Biochemist: Which surface of Drosophila mRpL10, the large ribosomal subunit protein uL10m, does this antibody Fv cover?

The target: RGKINIQRPKAPHYERARVVAVTQPKYPELPKAKSCFKTRAERTQQQQENPYNEIIAREVRNWLDHSRLVAFFHLSSITADDIFRVRVQLHKQNLHLKSYGSKIIEQAVKNTRYEAIVPLFHSNHCIVFSPDPEKTAALLRIVRRVPQMVLLGGIVEETMLSRNQLVAYAQMPGLHAVQAQLVQTLSQAPGHLIQQLQAHQNSFVQVLDVHAKNQMNEETPKST

The starting Fv: VH: EVQLVQSGAEVKKPGESLKISCKGSGYSFTSYWIGWVRQMPGKGLEWMGIIYPGDSYTRYSPSFQGQVTISADKSITTAYLQWSSLKASDTAMYYCARLSYGDYEPFDYWGQGTLVTVSS VL: DIVMTQTPLSSPVTLGQPASISCRSSQSLVHSDGNTYLSWLQQRPGQPPRLLIYKISNRFSGVPDRFSGSGAGTDFTLKISRVEAEDVGVYYCMQATQFPYTFGGGTKVEIK

This is the structural model for those sequences.
Amino acid sequence: RGKINIQRPKAPHYERARVVAVTQPKYPELPKAKSCFKTRAERTQQQQENPYNEIIAREVRNWLDHSRLVAFFHLSSITADDIFRVRVQLHKQNLHLKSYGSKIIEQAVKNTRYEAIVPLFHSNHCIVFSPDPEKTAALLRIVRRVPQMVLLGGIVEETMLSRNQLVAYAQMPGLHAVQAQLVQTLSQAPGHLIQQLQAHQNSFVQVLDVHAKNQMNEETPKST
Amino acid sequence: EVQLVQSGAEVKKPGESLKISCKGSGYSFTSYWIGWVRQMPGKGLEWMGIIYPGDSYTRYSPSFQGQVTISADKSITTAYLQWSSLKASDTAMYYCARLSYGDYEPFDYWGQGTLVTVSS
Amino acid sequence: DIVMTQTPLSSPVTLGQPASISCRSSQSLVHSDGNTYLSWLQQRPGQPPRLLIYKISNRFSGVPDRFSGSGAGTDFTLKISRVEAEDVGVYYCMQATQFPYTFGGGTKVEIK
Repeated sequence: RGKINIQRPKAPHYERARVVAVTQPKYPELPKAKSCFKTRAERTQQQQENPYNEIIAREVRNWLDHSRLVAFFHLSSITADDIFRVRVQLHKQNLHLKSYGSKIIEQAVKNTRYEAIVPLFHSNHCIVFSPDPEKTAALLRIVRRVPQMVLLGGIVEETMLSRNQLVAYAQMPGLHAVQAQLVQTLSQAPGHLIQQLQAHQNSFVQVLDVHAKNQMNEETPKST
Repeated sequence: EVQLVQSGAEVKKPGESLKISCKGSGYSFTSYWIGWVRQMPGKGLEWMGIIYPGDSYTRYSPSFQGQVTISADKSITTAYLQWSSLKASDTAMYYCARLSYGDYEPFDYWGQGTLVTVSS
Repeated sequence: DIVMTQTPLSSPVTLGQPASISCRSSQSLVHSDGNTYLSWLQQRPGQPPRLLIYKISNRFSGVPDRFSGSGAGTDFTLKISRVEAEDVGVYYCMQATQFPYTFGGGTKVEIK
């Protein structure tokens, strides 16, 4: 479990002091000097010309708003031919592979419930959108053969899921199969049904809670 | 599969109005931008403007701002380019093209073109 | 507006020989998202433009591998390694990094 290194959540104090020192003294002066010397035309142009970023952000928002399945991937070096083949395979399953810059994604999700996804895009990435959450299994099957695409997590039915939660979701039977399984379980033993439902439900909740806790020293009550 | 089919050639007189169309099929029409491009006889290509049919957001090239109107009807997956008063200088071939910034292949499909001739 | 300058204006080429088309932009085409939205279009006589190359060097589906693109920043090149009769037409570079989108003036490739 050496990798747990939770970054020994308390990374050595000296490293913290270094980061602060590098950031504080030079950071204030560089930003101030930089900001002070911007011309009026540059400031006005930056504010008015950013319609180009807004054009792209509109596309991102539209995909997010109309997709019941959104999956996030880290994308390592891959040829254009290979990514095109993957995109064609995904398209046959109504899965739409897209890539957008991190600044664009941040602008697109600003002031929405999806702001939490922004950190996923600090590295090279891609996103798969689909209106059909039942296609999650097909998505994972296709990308399994593409080692350059590494699943980071996703959104299903407006619920954010971690990597492991999304994999678990893909293995869940469809609504009809779950309903049939429920009826069958009720005919056999109540305890078994409760255990099965609890396992799936607890798995999702626990993984979300664990991921949130592992990422920070949250001060908010855990009971929420 | 993905197709952009434009309306047929038009012969008009100066001062007349005109609305030409571009019907998209084989893809989610509201998820992609549509742009219009002019090609004057014997000349190169000029980008006129773009529209996002999902919300009708429209941007024009400065050279065409106020000269034409770009619109879309998402219920019939059709984009339009419209003049209120044609000029002889509007004689040209007009193309529509599909655009997505999230694809690795932007501007991947073009319509066949609509020839507009404006003469007295 | 970003000005796109293409050279040469005309490129007469013997069948089977290479052709090279240059495109220079008045400013960098690197978008704030890290991509460079430089495309090459082919317009055969009497036909609409079609996409050949996108993001500098990526061939669009169905484009023969004799077409290749290269470049960075402000200088870009389209090469046809062995010109065939079907390659006759006008080639345009186009930038989609900054609005309004702009095209080069075109380069006519013809068989001499």

Structural biologist: Mainly a helix carrying Y52, I55, R58, E59, N62 and W63, with K98 on a strand and F84 and R87 on another helix. Numbering is sequential along each chain, and residues without VH or VL are the target's. All structures and binding effects here are computed, not measured, and may be mistaken.

Biochemist: What happens with VH S to D at position 100 and E to Y at 105, plus VL D to Y at 33?

Structural biologist: That mutant ranks lower than the start, which remains the template. VH D100 trades a hydrogen bond to E59 for a salt bridge with K98, but sits near E59's negative charge. VH Y105 rests against F84, giving up a salt bridge with R87, while VL Y33 engages N53 and I104. The electrostatic costs may outweigh the gains.

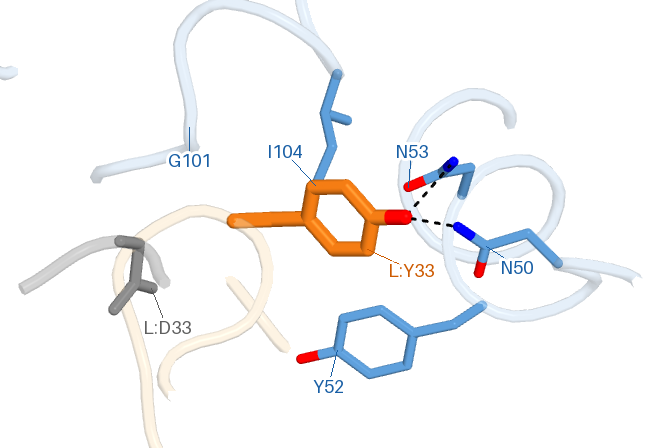
VL D to Y at position 33 near N53 and I104, with the old side chain gray, the new orange and target residues blue. Only one of the repeated predictions is pictured each time, with dashes for its possible hydrogen bonds; the text follows the consensus of the predictions, so the two can differ.

Biochemist: And VH S to D at position 100 with Y to L at 104?

Structural biologist: Computed binding goes down sharply. In the template, VH S100 hydrogen-bonds to E59 and VH Y104 lies against S99. The mutant cannot be placed reliably, so its contacts are unknown.

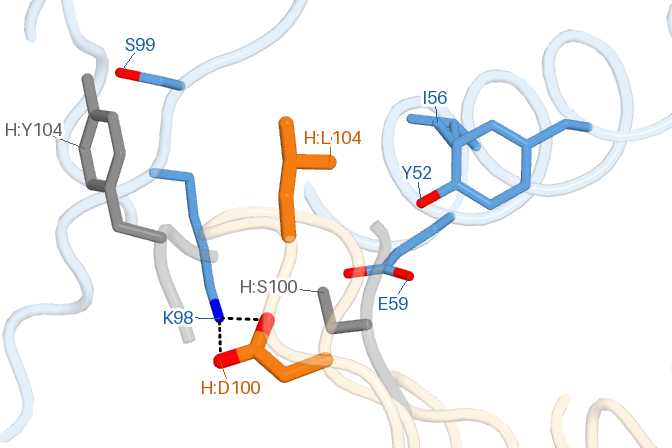
VH S to D at position 100 and Y to L at 104, with E59, K98 and S99, the old binder overlaid on the new pose.

Biochemist: What about VH T to F at position 30, Y to W at 32 and D to W at 55, with VL S to Y at 61 and Q to L at 98?

Structural biologist: It ranks far lower, with no dependable pose. Added bulk, or losing the salt bridge from VH D55 to R58 or the hydrogen bond from VH Y32 to K98, could be responsible.

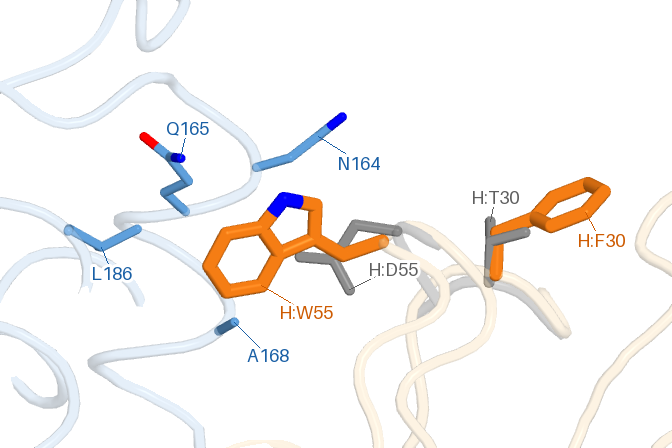
VH T to F at position 30 and D to W at 55, with N164, Q165 and L186, the old binder overlaid on the new pose.

Biochemist: VH S to D at position 100 with VL F to W at 99?

Structural biologist: The pair is predicted to be very damaging. VL F99 normally sits against target Y52, where a larger ring might not fit, but the new arrangement is too uncertain to tell.

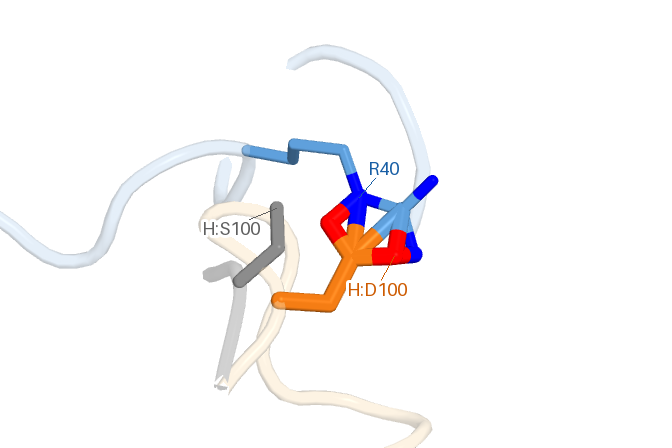
VH S to D at position 100 with R40, the old binder overlaid on the new pose.

Biochemist: How about VH S to D at position 100, E to F at 105 and P to G at 106, with VL D to Y at 33 and I to V at 56?

Structural biologist: This ranks higher and becomes the template. VH F105 leaves R87 for target Y52 and I56, a hydrophobic patch suited to its ring. VH D100 again pairs with K98. VL Y33 reaches Q47, G101 and K103, whereas the aspartate only grazed the target. VH G106 and VL V56 make no steady contact, though glycine may let its loop rearrange. No single mutation can take the credit.

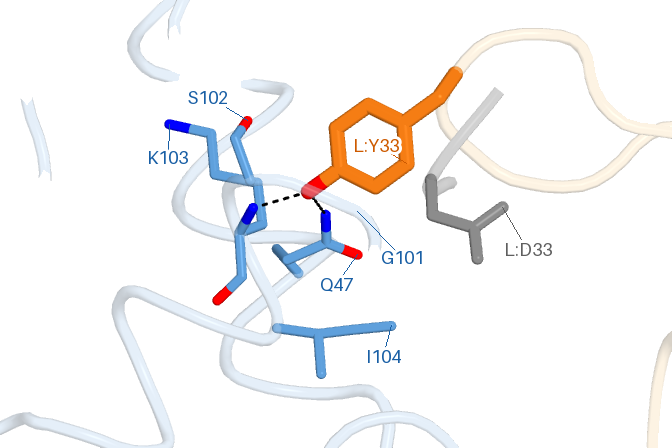
VL D to Y at position 33 near Q47, G101 and K103.

Biochemist: Then VH Y to W at position 104, with VL V to I at 56?

Structural biologist: It is expected to be a much weaker binder. VH Y104 only brushes F84 and R87 in the template, and the mutant has no trustworthy pose, so contacts don't explain it.

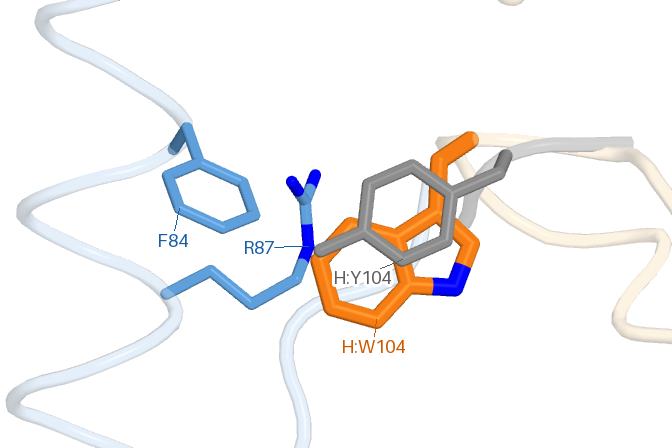
VH Y to W at position 104 with F84 and R87, the old binder overlaid on the new pose.

Biochemist: VH D to T at position 100, with VL V to I at 56?

Structural biologist: That comes out far behind in the prediction, its placement unresolved. Threonine cannot keep the salt bridge to K98, which may contribute.

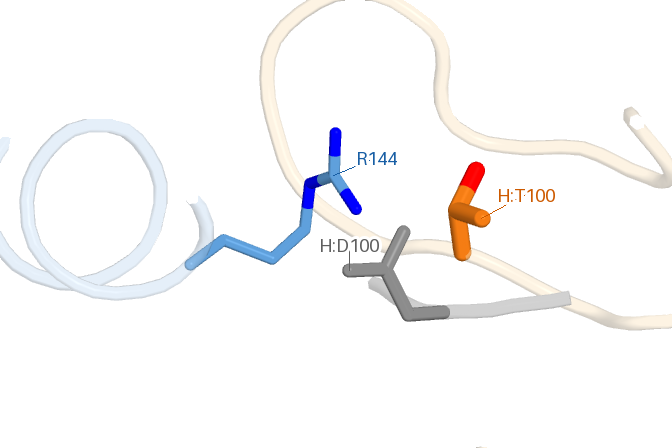
VH D to T at position 100 with R144, the old binder overlaid on the new pose.

Biochemist: And VL S to E at position 32 with V to I at 56?

Structural biologist: The rank is about unchanged, and the template stays. VL position 32 switches its hydrogen bond from Q47 to N53, plausibly an even trade. VL I56, without steady contact, appears tolerated.

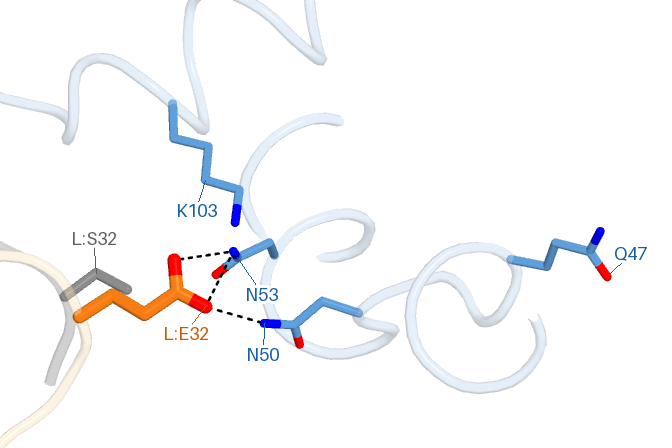
VL S to E at position 32 near Q47 and N53.

Biochemist: What of VH S to T at position 31, with VL V to I at 56?

Structural biologist: Computed binding goes down steeply. VH T31 touches W63 as serine does, and VH Y52 loses its packing against E59, which hardly explains so large a drop.

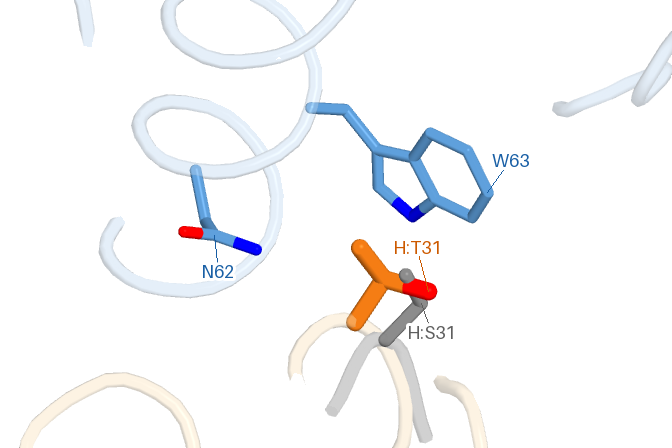
VH S to T at position 31 near N62 and W63.

Biochemist: VH S to H at position 31 and G to S at 54, with VL V to I at 56 and Q to E at 98?

Structural biologist: The combination is predicted to be advantageous and is the new template. VH H31 covers N62 as well as W63, and VH S54 offers N62 a hydrogen bond that glycine lacked. Neither VL residue holds a contact, so the gain may arise around N62.

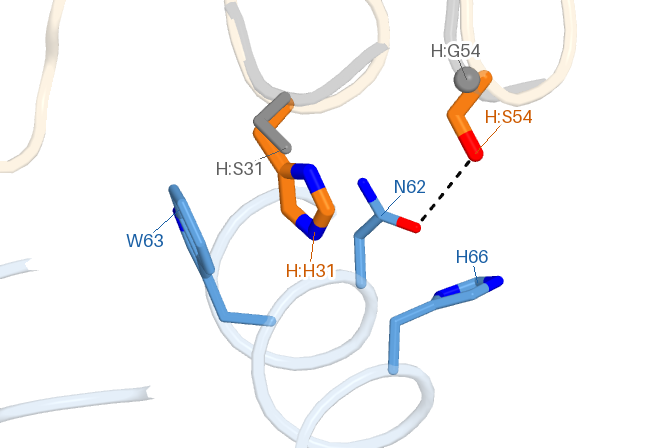
VH S to H at position 31 and G to S at 54, with N62, W63 and H66, the old binder overlaid on the new pose.

Biochemist: How does VH Y to H at position 32 fare, with VL E to Q at 98?

Structural biologist: It ranks lower. VH Y32 leans on W63 and K98 and hydrogen-bonds to the latter, while the shorter histidine scarcely reaches either. VL Q98 only skims target Y52, and contacts gained elsewhere apparently don't compensate.

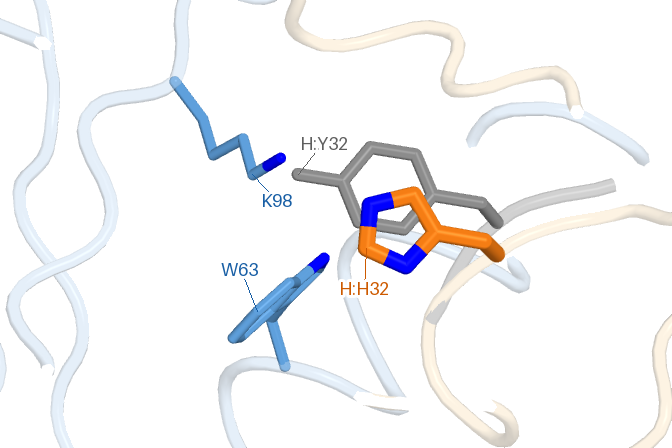
VH Y to H at position 32 near W63 and K98.

Biochemist: And VH D to S at position 100, with VL E to Q at 98?

Structural biologist: A weaker binder is expected. Serine recovers the E59 hydrogen bond but forfeits the K98 salt bridge, and VH F105 slips off I56. Aspartate seems to suit this version of the loop.

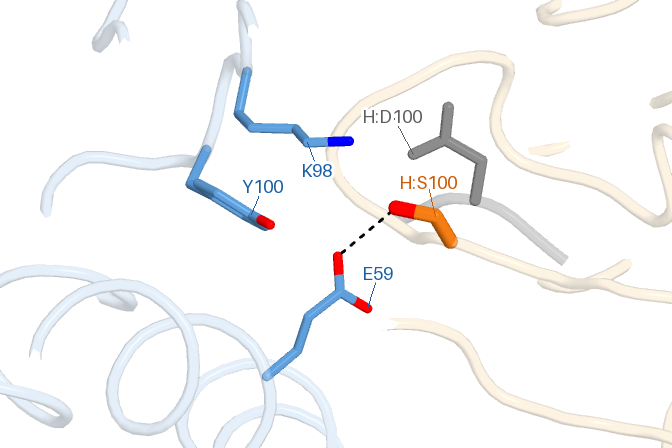
VH D to S at position 100 near E59 and K98.

Biochemist: VH D to E at position 103, Y to T at 104 and G to S at 106, with VL E to Q at 98?

Structural biologist: Computed binding goes up, making this the template. VH E103 keeps the R87 salt bridge, VH T104 drops tyrosine's hydrogen bond to R87, and VH S106 and VL Q98 offer little or no contact. Elsewhere VL Y33 meets S102, VL N58 meets A80 and VL R59 forms a salt bridge with D81, suggesting that VL settles closer.

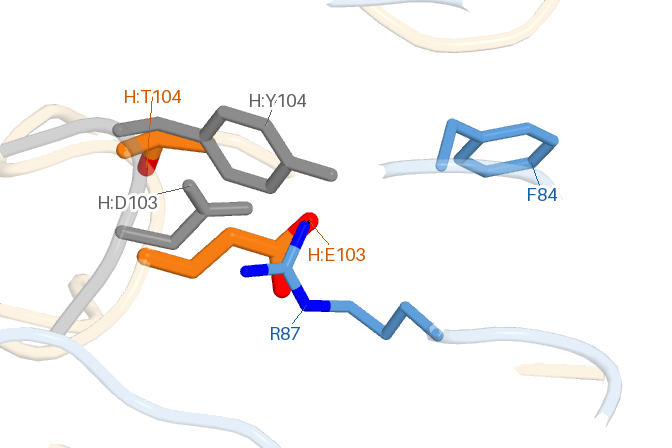
VH D to E at position 103 and Y to T at 104, with F84 and R87.

Biochemist: What about VH L to I at position 99, T to H at 104 and S to G at 106?

Structural biologist: It comes out slightly behind in the prediction. None of these positions steadily touches the target, before or after. VH H31 loses N62 while VH Y101 gains I55, so the effect is probably indirect.

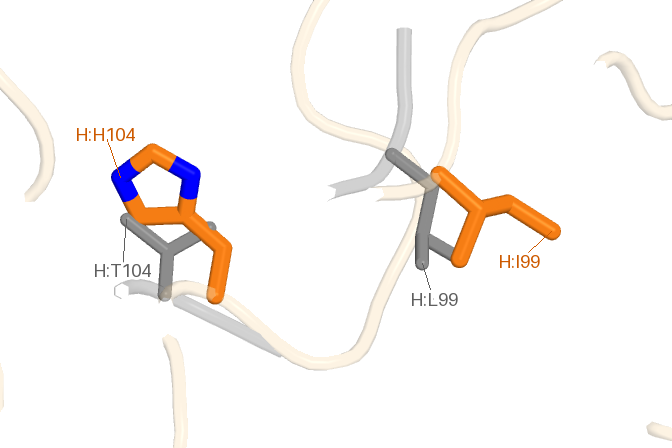
VH L to I at position 99 and T to H at 104, with no target residue close enough to draw.

Biochemist: And VH H to T at position 31?

Structural biologist: That is predicted to be damaging. Histidine spans N62, W63 and H66, while threonine reaches only W63. The lost coverage seems to outweigh new contacts from VH R59 to I6 and Q7.

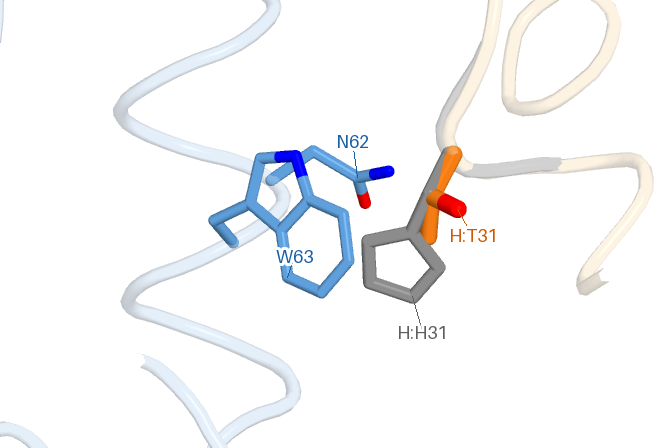
VH H to T at position 31 with N62 and W63, the old binder overlaid on the new pose.

Biochemist: Which design ranks highest overall?

Structural biologist: The current template, far above the start and with a confidently predicted interface. Its mutations leave it with VH H31, S54, D100, E103, T104, F105 and S106, and VL Y33.

Its sequence: VH: EVQLVQSGAEVKKPGESLKISCKGSGYSFTHYWIGWVRQMPGKGLEWMGIIYPSDSYTRYSPSFQGQVTISADKSITTAYLQWSSLKASDTAMYYCARLDYGETFSFDYWGQGTLVTVSS VL: DIVMTQTPLSSPVTLGQPASISCRSSQSLVHSYGNTYLSWLQQRPGQPPRLLIYKISNRFSGVPDRFSGSGAGTDFTLKISRVEAEDVGVYYCMQATQFPYTFGGGTKVEIK

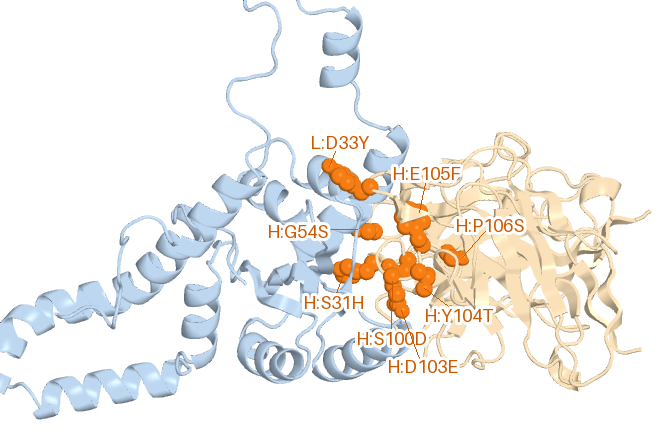
The whole final complex, target pale blue and binder pale orange, with side chains that differ from the start as orange spheres.

Biochemist: So what does this target want from a binder?

Structural biologist: The predictions favor aromatic rings around target Y52, I55 and I56, supplied by VH W33, Y57, Y101 and F105 and by VL F99 and Y101. Around N62 and W63 they favor histidine at VH 31, tyrosine at VH 32 and serine at VH 54. Acidic side chains at VH 55, 100 and 103 pair with R58, K98 and R87 respectively, while VL Y33 covers S102 and K103. Only VH H31 is supported by a lone mutation, and VH D100 is favored only alongside other changes to its loop.

They argue against threonine at VH 31 or 100, histidine at VH 32, tryptophan or leucine at VH 104, and many bulky replacements at once, though most of these warnings come from combined mutations.